# Side-chain swaps in a nanobody against a bacterial dehydratase

The surface that this nanobody covered on its target, a bacterial dehydratase, was made largely of loops, bordered by short stretches of helix and strand. It included a proline and a phenylalanine side by side, a nearby tyrosine, and a charged patch of aspartate and arginines.

Target sequence: MPGPGKTFDELSLGQVFLGGPRHVSRADIATFATVSGDHTALHCDDAYAATTPFRGVVAHGVLNLAVATGLAYDTGAFEGTVLAVRSMDVRFDRPVRPGDELRLRLKVLELDQRPKPDRGRVAFDVQLKNQEGRVVLSGRWSLLIRRQSG

Starting nanobody: QVQLVESGGGSVQAGGSLRLSCAASGSISSFKFMAWFRQAPGKGREGVAVILEEPFTYDAVKGRFTISQDNAKNTLYLQMNSLKPEDTAMYYCAAQEEFSFFYGGDFEAEVAYWGQGTQVTVSS

The predicted pose of the binder on its target:
């Protein structure tokens, strides 16, 4: 059972957290289309998607981002210590197809003790890779993380 | 800045073959896709072939044209066999460094870099 997440004071530059694996199914894509309302044919219409160079339906980019956040949760590093997600800078590097297996790597890039004494800003390098080791999503996430009481 | 320069166009009789080349000023391994498009007189530009992770050819040229690339030479190729008069067009090399899902699989709309084109003319 994972304990409480890491406080700001427990994080170090270059520290790595690994999440996964998580499979993305055709059903996951259909569910996300319903939840998001994004019924774009490339994600939802098998006949249309087969006529494109993708050769079939692919996951919404933001579904892959959502999966990445779930994998971050699974690391245990953030339970009870993340106060807010400030921003996410995201690049969609490769398509994700039904049946792909995704794994997350987070690396601490910056530790900044602002804006208040009870929290710090943490920036993470983010890489989401498929079963072939290829990056499908990358980015930089900025979080506010609780500090320990003085 | 990326530059794409096509070559290999020309005139050929129906049934003949041509090989188009597209030299890139930067490493083509960094592109998310490269492609060939064409535009016949009086018509809109249409896709011919795309190489994403694997080659893909559109129906009009399926079985006759082959897209390939040589990363060591930073060059994209289009092998054009069994040419027909309706293949007469200006052929453009195209590339993109990033994916965008906003265009719904419309690869023309995704293109970031275009070549100036090379003319292919197929006579009776």
């Amino acid at each position: 059972m994972p304990g409480p997440g890491k406080t700001f004071d427990e994080l170090s530059l270059g520290q790595v957290f690994l999440g996964g694996p998580r499979h993305v199914s055709r059903a996951d894509i259909a569910t996300f289309a319903t939840v998001s309302g994004d019924h774009t044919a490339l994600h939802c219409d098998d006949a249309y998607a087969a006529t494109t160079p993708f050769r079939g339906v692919v996951a919404h980019g933001v579904l892959n981002l959502a999966v990445a956040t779930g994998l971050a949760y699974d690391t245990g590093a953030f339970e009870g210590t993340v106060l807010a997600v400030r921003s996410m800078d995201v690049r969609f590097d490769r398509p994700v197809r039904p049946g792909d297996e995704l794994r997350l790597r987070l690396k601490v890039l910056e530790l900044d003790q602002r804006p208040k004494p009870d929290r710090g800003r943490v920036a993470f390098d983010v890489q989401l890779k498929n079963q072939e080791g290829r990056v499908v999503l990358s980015g930089r996430w900025s979080l506010l993380i609780r500090r320990q009481s003085g | 800045q990326v530059q794409l320069v096509e070559s290999g166009g020309g005139s050929v009789q129906a049934g003949g073959s041509l090989r188009l080349s597209c030299a890139a000023s930067g490493s083509i391994s960094s592109f998310k896709f490269m492609a060939w498009f064409r535009q016949a007189p009086g018509k809109g530009r249409e896709g011919v072939a795309v190489i994403l992770e694997e080659p893909f050819t559109y129906d009009a040229v399926k079985g006759r044209f082959t897209i390939s690339q040589d990363n060591a030479k930073n060059t994209l190729y289009l092998q054009m066999n069994s040419l027909k008069p309706e293949d007469t067009a200006m052929y453009y090399c195209a590339a993109q460094e990033e994916f965008s899902f906003f265009y719904g699989g419309d690869f023309e709309a995704e293109v970031a870099y275009w070549g100036q084109g090379t003319q292919v003319t197929v006579s009776s």

Residues are numbered sequentially along each chain, not by an antibody scheme. All structures and changes in binding described here were predicted by computation, and none was measured. Each step altered the baseline, meaning the best design up to that point.

## Leu52 to Tyr

Versus the baseline, the Leu52 to Tyr variant was predicted to be about as good a binder, and it was not kept. In CDR2, leucine had packed against target Phe54, and the larger tyrosine reached target Pro95 as well. However, salt bridges from binder Lys32 to target Asp93 and from binder Glu53 to target Arg97 disappeared, perhaps cancelling the extra packing.

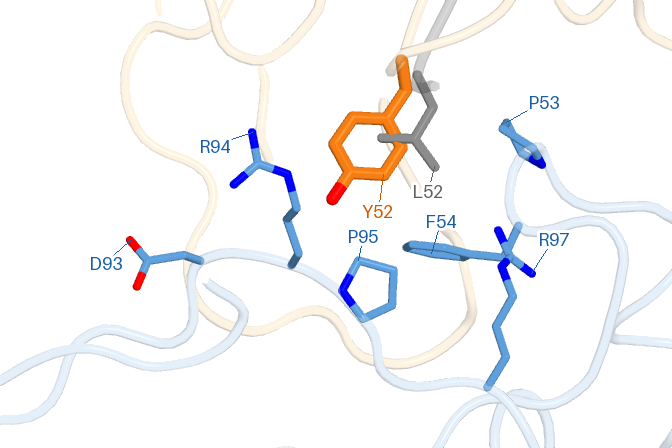
Leu52 to Tyr, with the old side chain gray, the new one orange, and target residues including Phe54, Asp93, Pro95 and Arg97 blue. Only one of the repeated predictions is pictured each time, with dashes for its possible hydrogen bonds; the text goes by what most predictions agree on, which may be fewer bonds.

## Phe33 to Trp

Swapping Phe33 to Trp gave a predicted improvement and became the new baseline. Neither ring at this CDR1 position touched the target steadily, but binder Phe101 gained a contact with target Val62. The larger ring may have helped support the binding loops, although the contacts did not establish a cause.

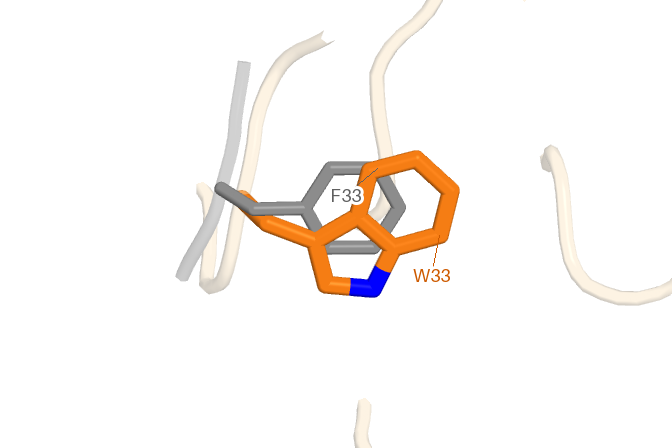
Phe33 to Trp, with no target residue near enough to be drawn.

## Phe56 to Leu, Glu98 to Asp and Gly105 to Phe

With Phe56 to Leu, Glu98 to Asp and Gly105 to Phe, predicted binding dropped sharply, and the model could not place the nanobody reliably. Phe56 in CDR2 had covered target Thr51, Thr52 and Pro53. In CDR3, Glu98 had formed a salt bridge with target Arg91, and Gly105 had grazed target Leu42, Tyr48, Thr52 and Phe54. Lost ring packing, a shorter acid or crowding could each have contributed.

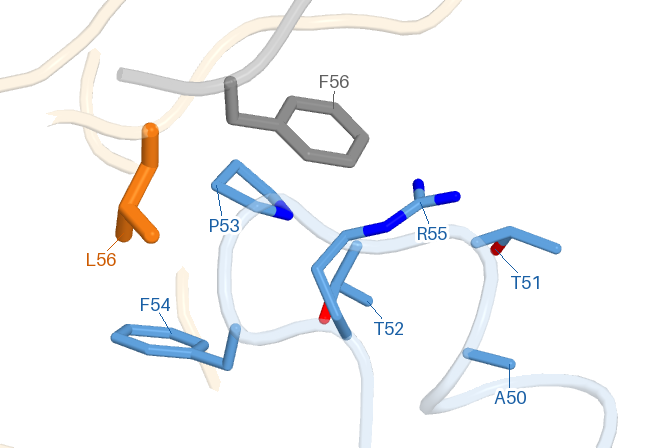
Phe56 to Leu beside target residues Ala50 through Arg55.

## Tyr58 to Gly

Changing Tyr58 to Gly made the nanobody far less sticky toward the target in the model, leaving no dependable binding arrangement. This CDR2 tyrosine had lain against target Pro53. Aromatic rings pack well on proline, and glycine probably both removed that surface and loosened the backbone.

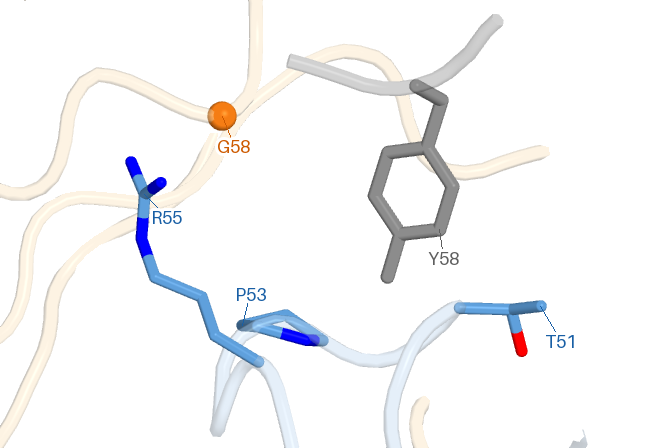
Tyr58 to Gly, laid onto the earlier pose, near target Thr51, Pro53 and Arg55.

## Phe107 to Leu

With Phe107 to Leu, the modelled association deteriorated. Leucine still touched target Pro53 and Phe54, as the CDR3 ring had, but binder Phe99 lost target Phe92 and binder Phe101 lost target Val62. The broad ring may therefore have helped to position the rest of its loop.

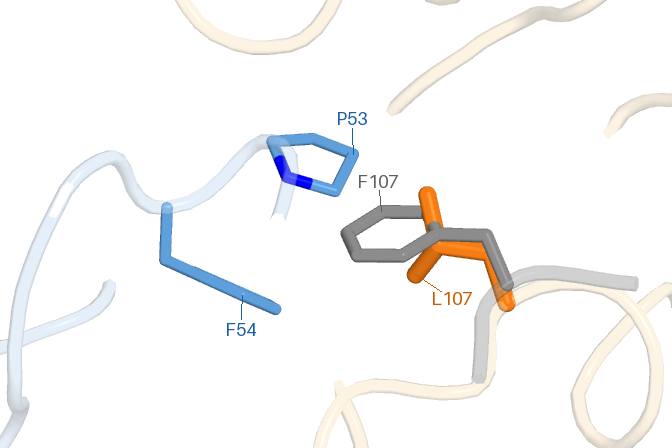
Phe107 to Leu beside target Pro53 and Phe54.

## Phe99 to Tyr

As a result of swapping Phe99 to Tyr, expected affinity decreased. This CDR3 phenylalanine had packed against target Phe54, Phe92, Asp93 and Pro95. Tyrosine kept the last two and added target Arg94, but left both phenylalanines. Its hydroxyl apparently fitted poorly among those nonpolar rings.

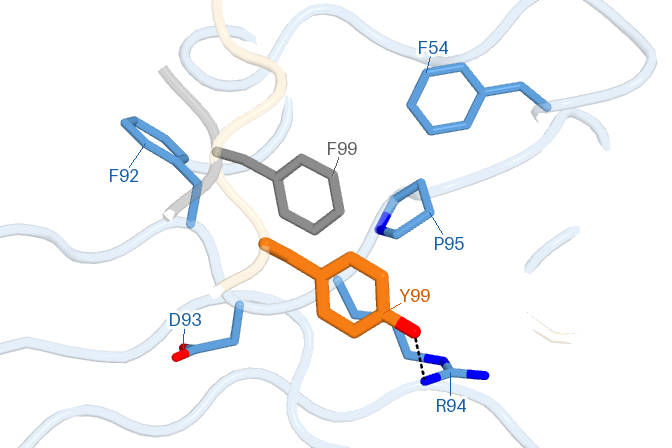
Phe99 to Tyr with target Phe54, Phe92, Asp93, Arg94 and Pro95.

## Phe56 to Ile, Glu98 to Val and Tyr103 to Asp

The variant combining Phe56 to Ile, Glu98 to Val and Tyr103 to Asp was predicted to be a much weaker binder, with no reliable placement. It gave up the ring over target Thr51 to Pro53, the acid paired with target Arg91, and a CDR3 tyrosine resting on target Phe54. The effects of these losses could not be separated.

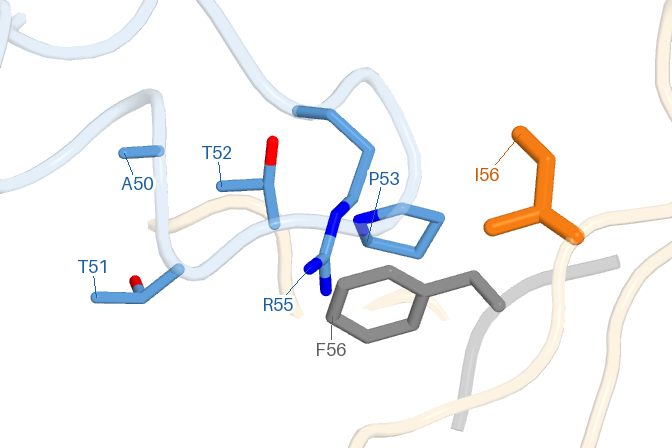
Phe56 to Ile near target Thr51, Thr52, Pro53 and Arg55.

## Phe56 to Lys

Phe56 to Lys alone was a large computed regression, and the complex became uncertain. A flexible, charged chain presumably could not replace the flat ring over target Thr51, Thr52 and Pro53, particularly with target Arg55 nearby. The two earlier aliphatic replacements were consistent with a need for that ring, but other swaps had accompanied them.

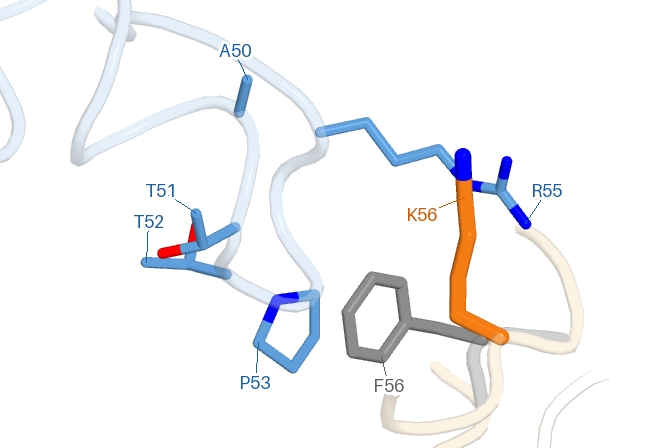
Phe56 to Lys, laid onto the earlier pose, near target Thr51, Thr52, Pro53 and Arg55.

## Phe101 to Leu, Gly104 to Lys and Phe107 to Lys

Given Phe101 to Leu, Gly104 to Lys and Phe107 to Lys, all in CDR3, predicted binding fell steeply and no trustworthy complex emerged. Phe101 had touched target Val62, the Gly104 backbone had hydrogen-bonded to target Tyr48, and Phe107 had covered target Pro53 and Phe54. Burying lysines in this largely nonpolar region was plausibly costly, though no swap was isolated.

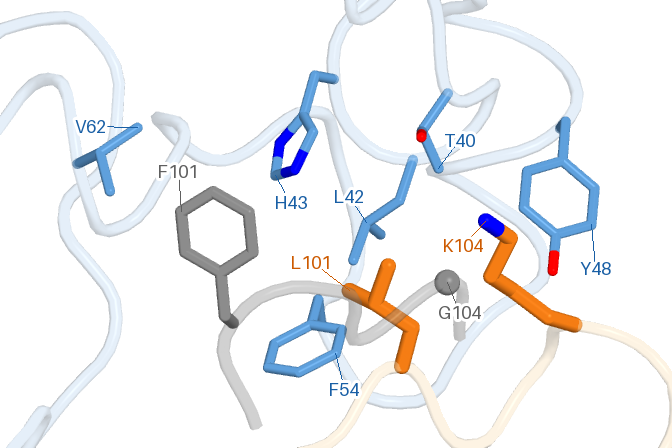
Phe101 to Leu and Gly104 to Lys, laid onto the earlier pose, near target Leu42, His43, Tyr48, Phe54 and Val62.

## Phe99 to Asp

Phe99 to Asp rendered the modelled nanobody less sticky and shifted its position. Aspartate traded the ring's packing, including that on target Phe54 and Phe92, for a salt bridge to target Arg91. Binder Glu98 gained a bridge to target Arg94, while Lys32 lost its bridge to target Asp93 and Phe101 left target Val62. The new charge pairs seemingly could not repay the lost packing.

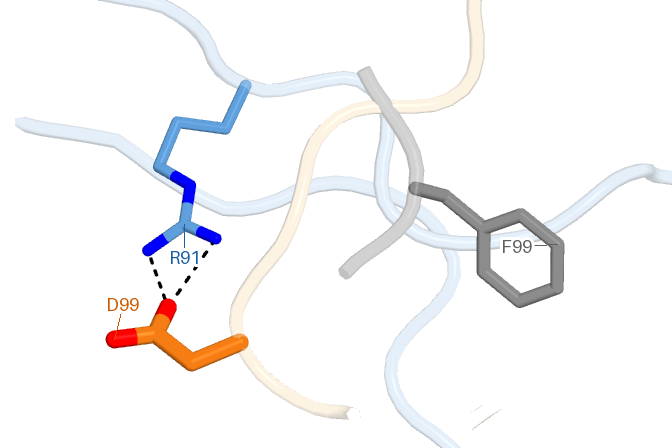
Phe99 to Asp and target Arg91, with the old binder laid onto the new pose.

## Lys32 to Met, Glu98 to Trp and Phe99 to Trp

With Lys32 to Met, Glu98 to Trp and Phe99 to Trp, the predicted association worsened greatly. Met32 and Trp98 still touched target Asp93 and Arg91, respectively, but could not form the former salt bridges. Trp99 retained only target Phe54, and binder Phe101 again lost target Val62. Missing charges and excess bulk were both possible causes.

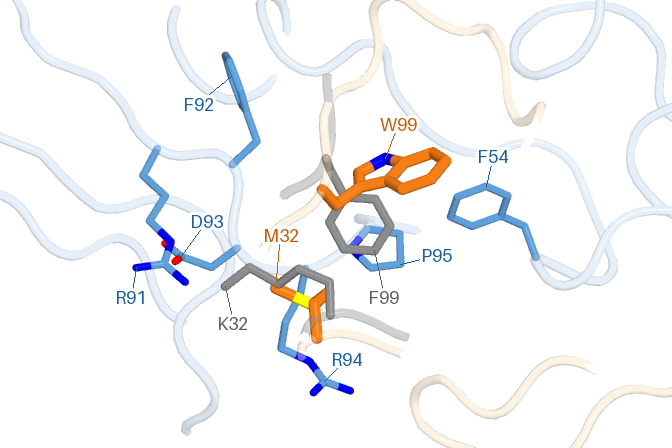
Phe99 to Trp and Lys32 to Met with target Phe54 and Arg91 through Pro95.

## Val50 to Arg

Swapping Val50 to Arg cut expected affinity severely and left the binding arrangement unresolved. The compact CDR2 valine had packed against target Pro53, a spot probably too tight and nonpolar for a long, charged side chain.

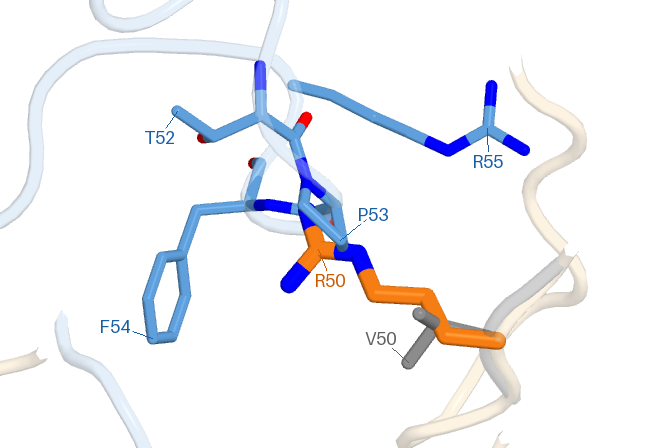
Val50 to Arg, laid onto the earlier pose, near target Thr52 through Arg55.

## Phe101 to Tyr

Versus the baseline, the Phe101 to Tyr variant was predicted to be the stronger binder, and it was carried forward. Phenylalanine had touched only target Val62. Tyrosine packed among target Leu42, His43, Phe54, Val58, Gly61 and Phe92, and hydrogen-bonded to the backbone of target Ala59. Binder Glu54 and Tyr103 also gained packing, though Lys32 lost its salt bridge and lay near the like charge of target Arg94. The same hydroxyl that suited position 99 poorly appeared here to let the ring settle into a pocket with polar backbone atoms.

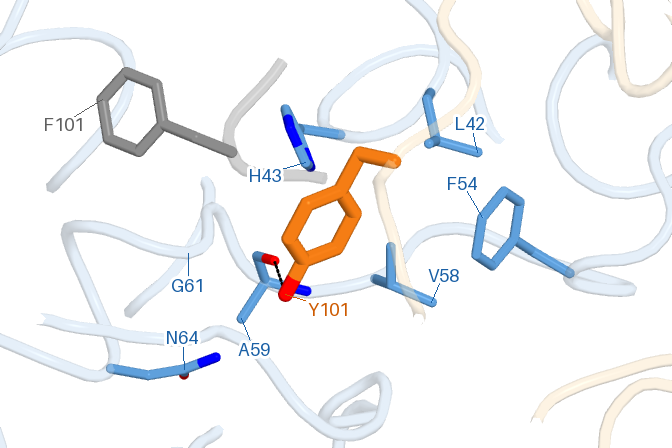
Phe101 to Tyr among target Leu42, His43, Phe54, Val58, Ala59 and Gly61, with the old binder laid onto the new pose.

## Phe56 to Tyr, Tyr58 to Lys and Tyr101 to Ala

Together, Phe56 to Tyr, Tyr58 to Lys and Tyr101 to Ala were a major predicted setback, yielding no credible complex. The first two altered the rings around target Pro53, and alanine was too small to fill the pocket by target Leu42 and His43. Whether position 56 could tolerate tyrosine alone remained unknown.

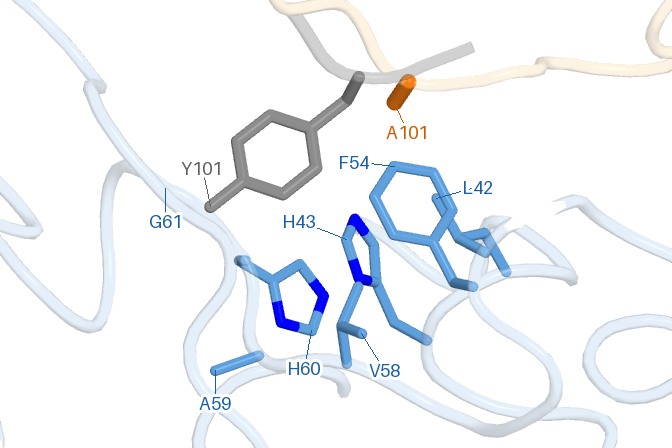
Tyr101 to Ala with target Leu42, His43, Phe54 and Val58 through Gly61.

## Tyr103 to Val

Given Tyr103 to Val, computed binding dropped. In this baseline, the tyrosine had packed against target Thr40, Leu42 and His43 and hydrogen-bonded to the histidine. Valine only brushed target Thr40, suggesting that this site needed a longer side chain, perhaps with a polar group.

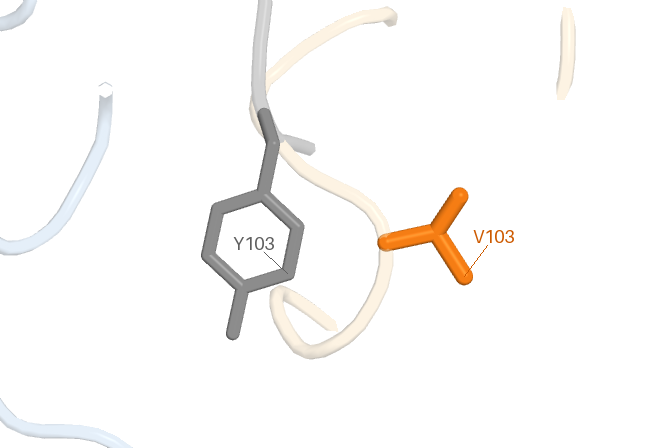
Tyr103 to Val, with the old binder laid onto the new pose and no target residue close enough to draw.

## Gln96 to Glu, Phe102 to Ser and Tyr103 to Pro

Gln96 to Glu, Phe102 to Ser and Tyr103 to Pro made the nanobody much less sticky in the prediction, which found no convincing placement. In CDR3, Gln96 had made no steady target contact, whereas Phe102 had rested on target Phe54 and Tyr103 on target Thr40, Leu42 and His43. Both rings were removed, and proline may also have distorted the loop.

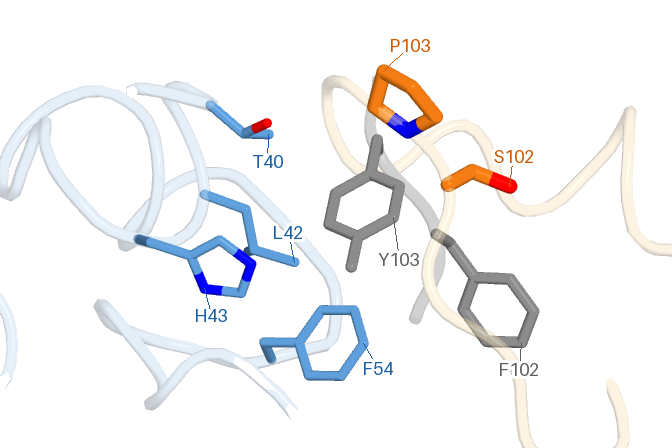
Tyr103 to Pro and Phe102 to Ser near target Thr40, Leu42, His43 and Phe54.

## Glu53 to Asp, Thr57 to Ile and Phe102 to Ile

With Glu53 to Asp, Thr57 to Ile and Phe102 to Ile, the modelled association improved, and all three entered the baseline. In CDR2, Asp53 gave up glutamate's packing on target Pro95 but kept the salt bridges to target Arg94 and Arg97 and added one to Arg134. Position 57 made no steady target contact either way, and Ile102 still packed on target Phe54. Better charge pairing was a plausible cause, but no swap was tested alone. Tyr101 lost its hydrogen bond to target Ala59, so that bond appeared dispensable.

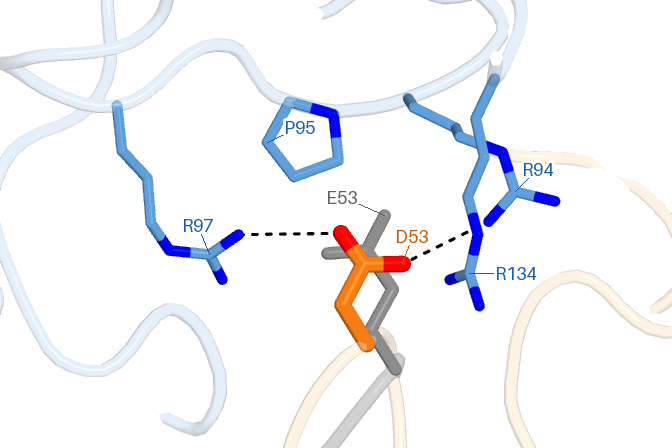
Glu53 to Asp with target Arg94, Pro95, Arg97 and Arg134.

## Gly104 to Ser

After swapping Gly104 to Ser, expected affinity held roughly level, and glycine was retained. Both residues hydrogen-bonded to target Tyr48 through the backbone, which probably explained the tolerance. Elsewhere, binder Leu52 gained packing on target Pro95, while binder Glu54 approached the like-charged target Glu132.

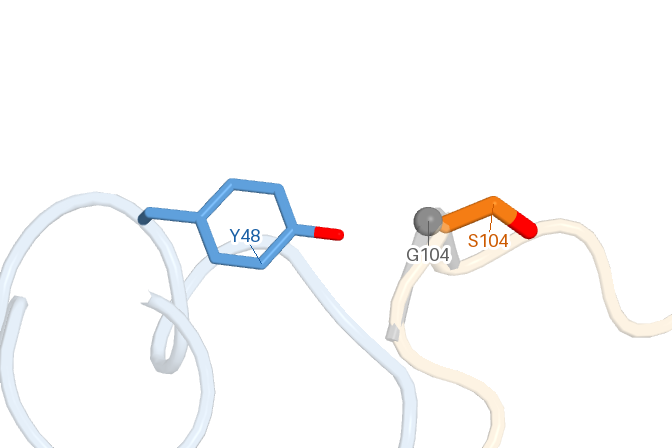
Gly104 to Ser beside target Tyr48.

## The resulting design

The best design carried Phe33 to Trp, Glu53 to Asp, Thr57 to Ile, Phe101 to Tyr and Phe102 to Ile. It was predicted to bind far better than the starting nanobody, with a confidently modelled interface.

Final nanobody: QVQLVESGGGSVQAGGSLRLSCAASGSISSFKWMAWFRQAPGKGREGVAVILDEPFIYDAVKGRFTISQDNAKNTLYLQMNSLKPEDTAMYYCAAQEEFSYIYGGDFEAEVAYWGQGTQVTVSS

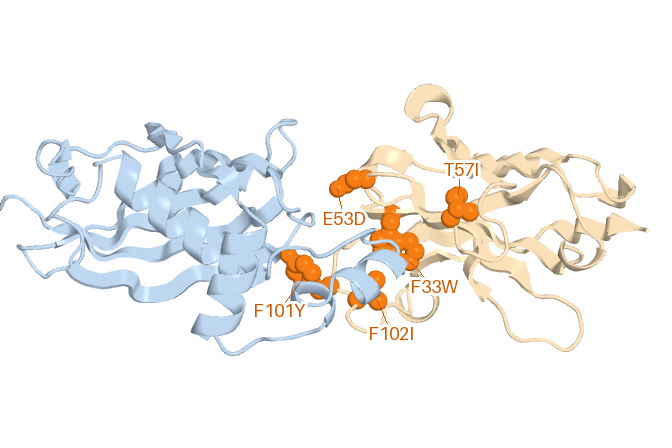
The final complex, with the target pale blue, the binder pale orange, and side chains that differ from the start as orange spheres.

## What this target wants from a binder

The predictions favored a nonpolar cradle around target Pro53 and Phe54, built from compact Val50, aliphatic Leu52 and Ile102, and the rings of Phe56, Tyr58, Phe99 and Phe107. Position 99 did best with phenylalanine, whereas position 101 preferred tyrosine in the pocket by target Leu42, His43 and Val58. Tyr103 covered the adjoining surface, and the backbone of binder residues 103 to 105 hydrogen-bonded to target Tyr48, with a small residue sufficing at 104. An acid at binder position 53 complemented target Arg94, Arg97 and Arg134, and tryptophan at 33 helped without steady target contact.

The predictions disfavored charges within the cradle, smaller replacements for the rings at 58, 103 and 107, and trading aromatic packing for salt bridges.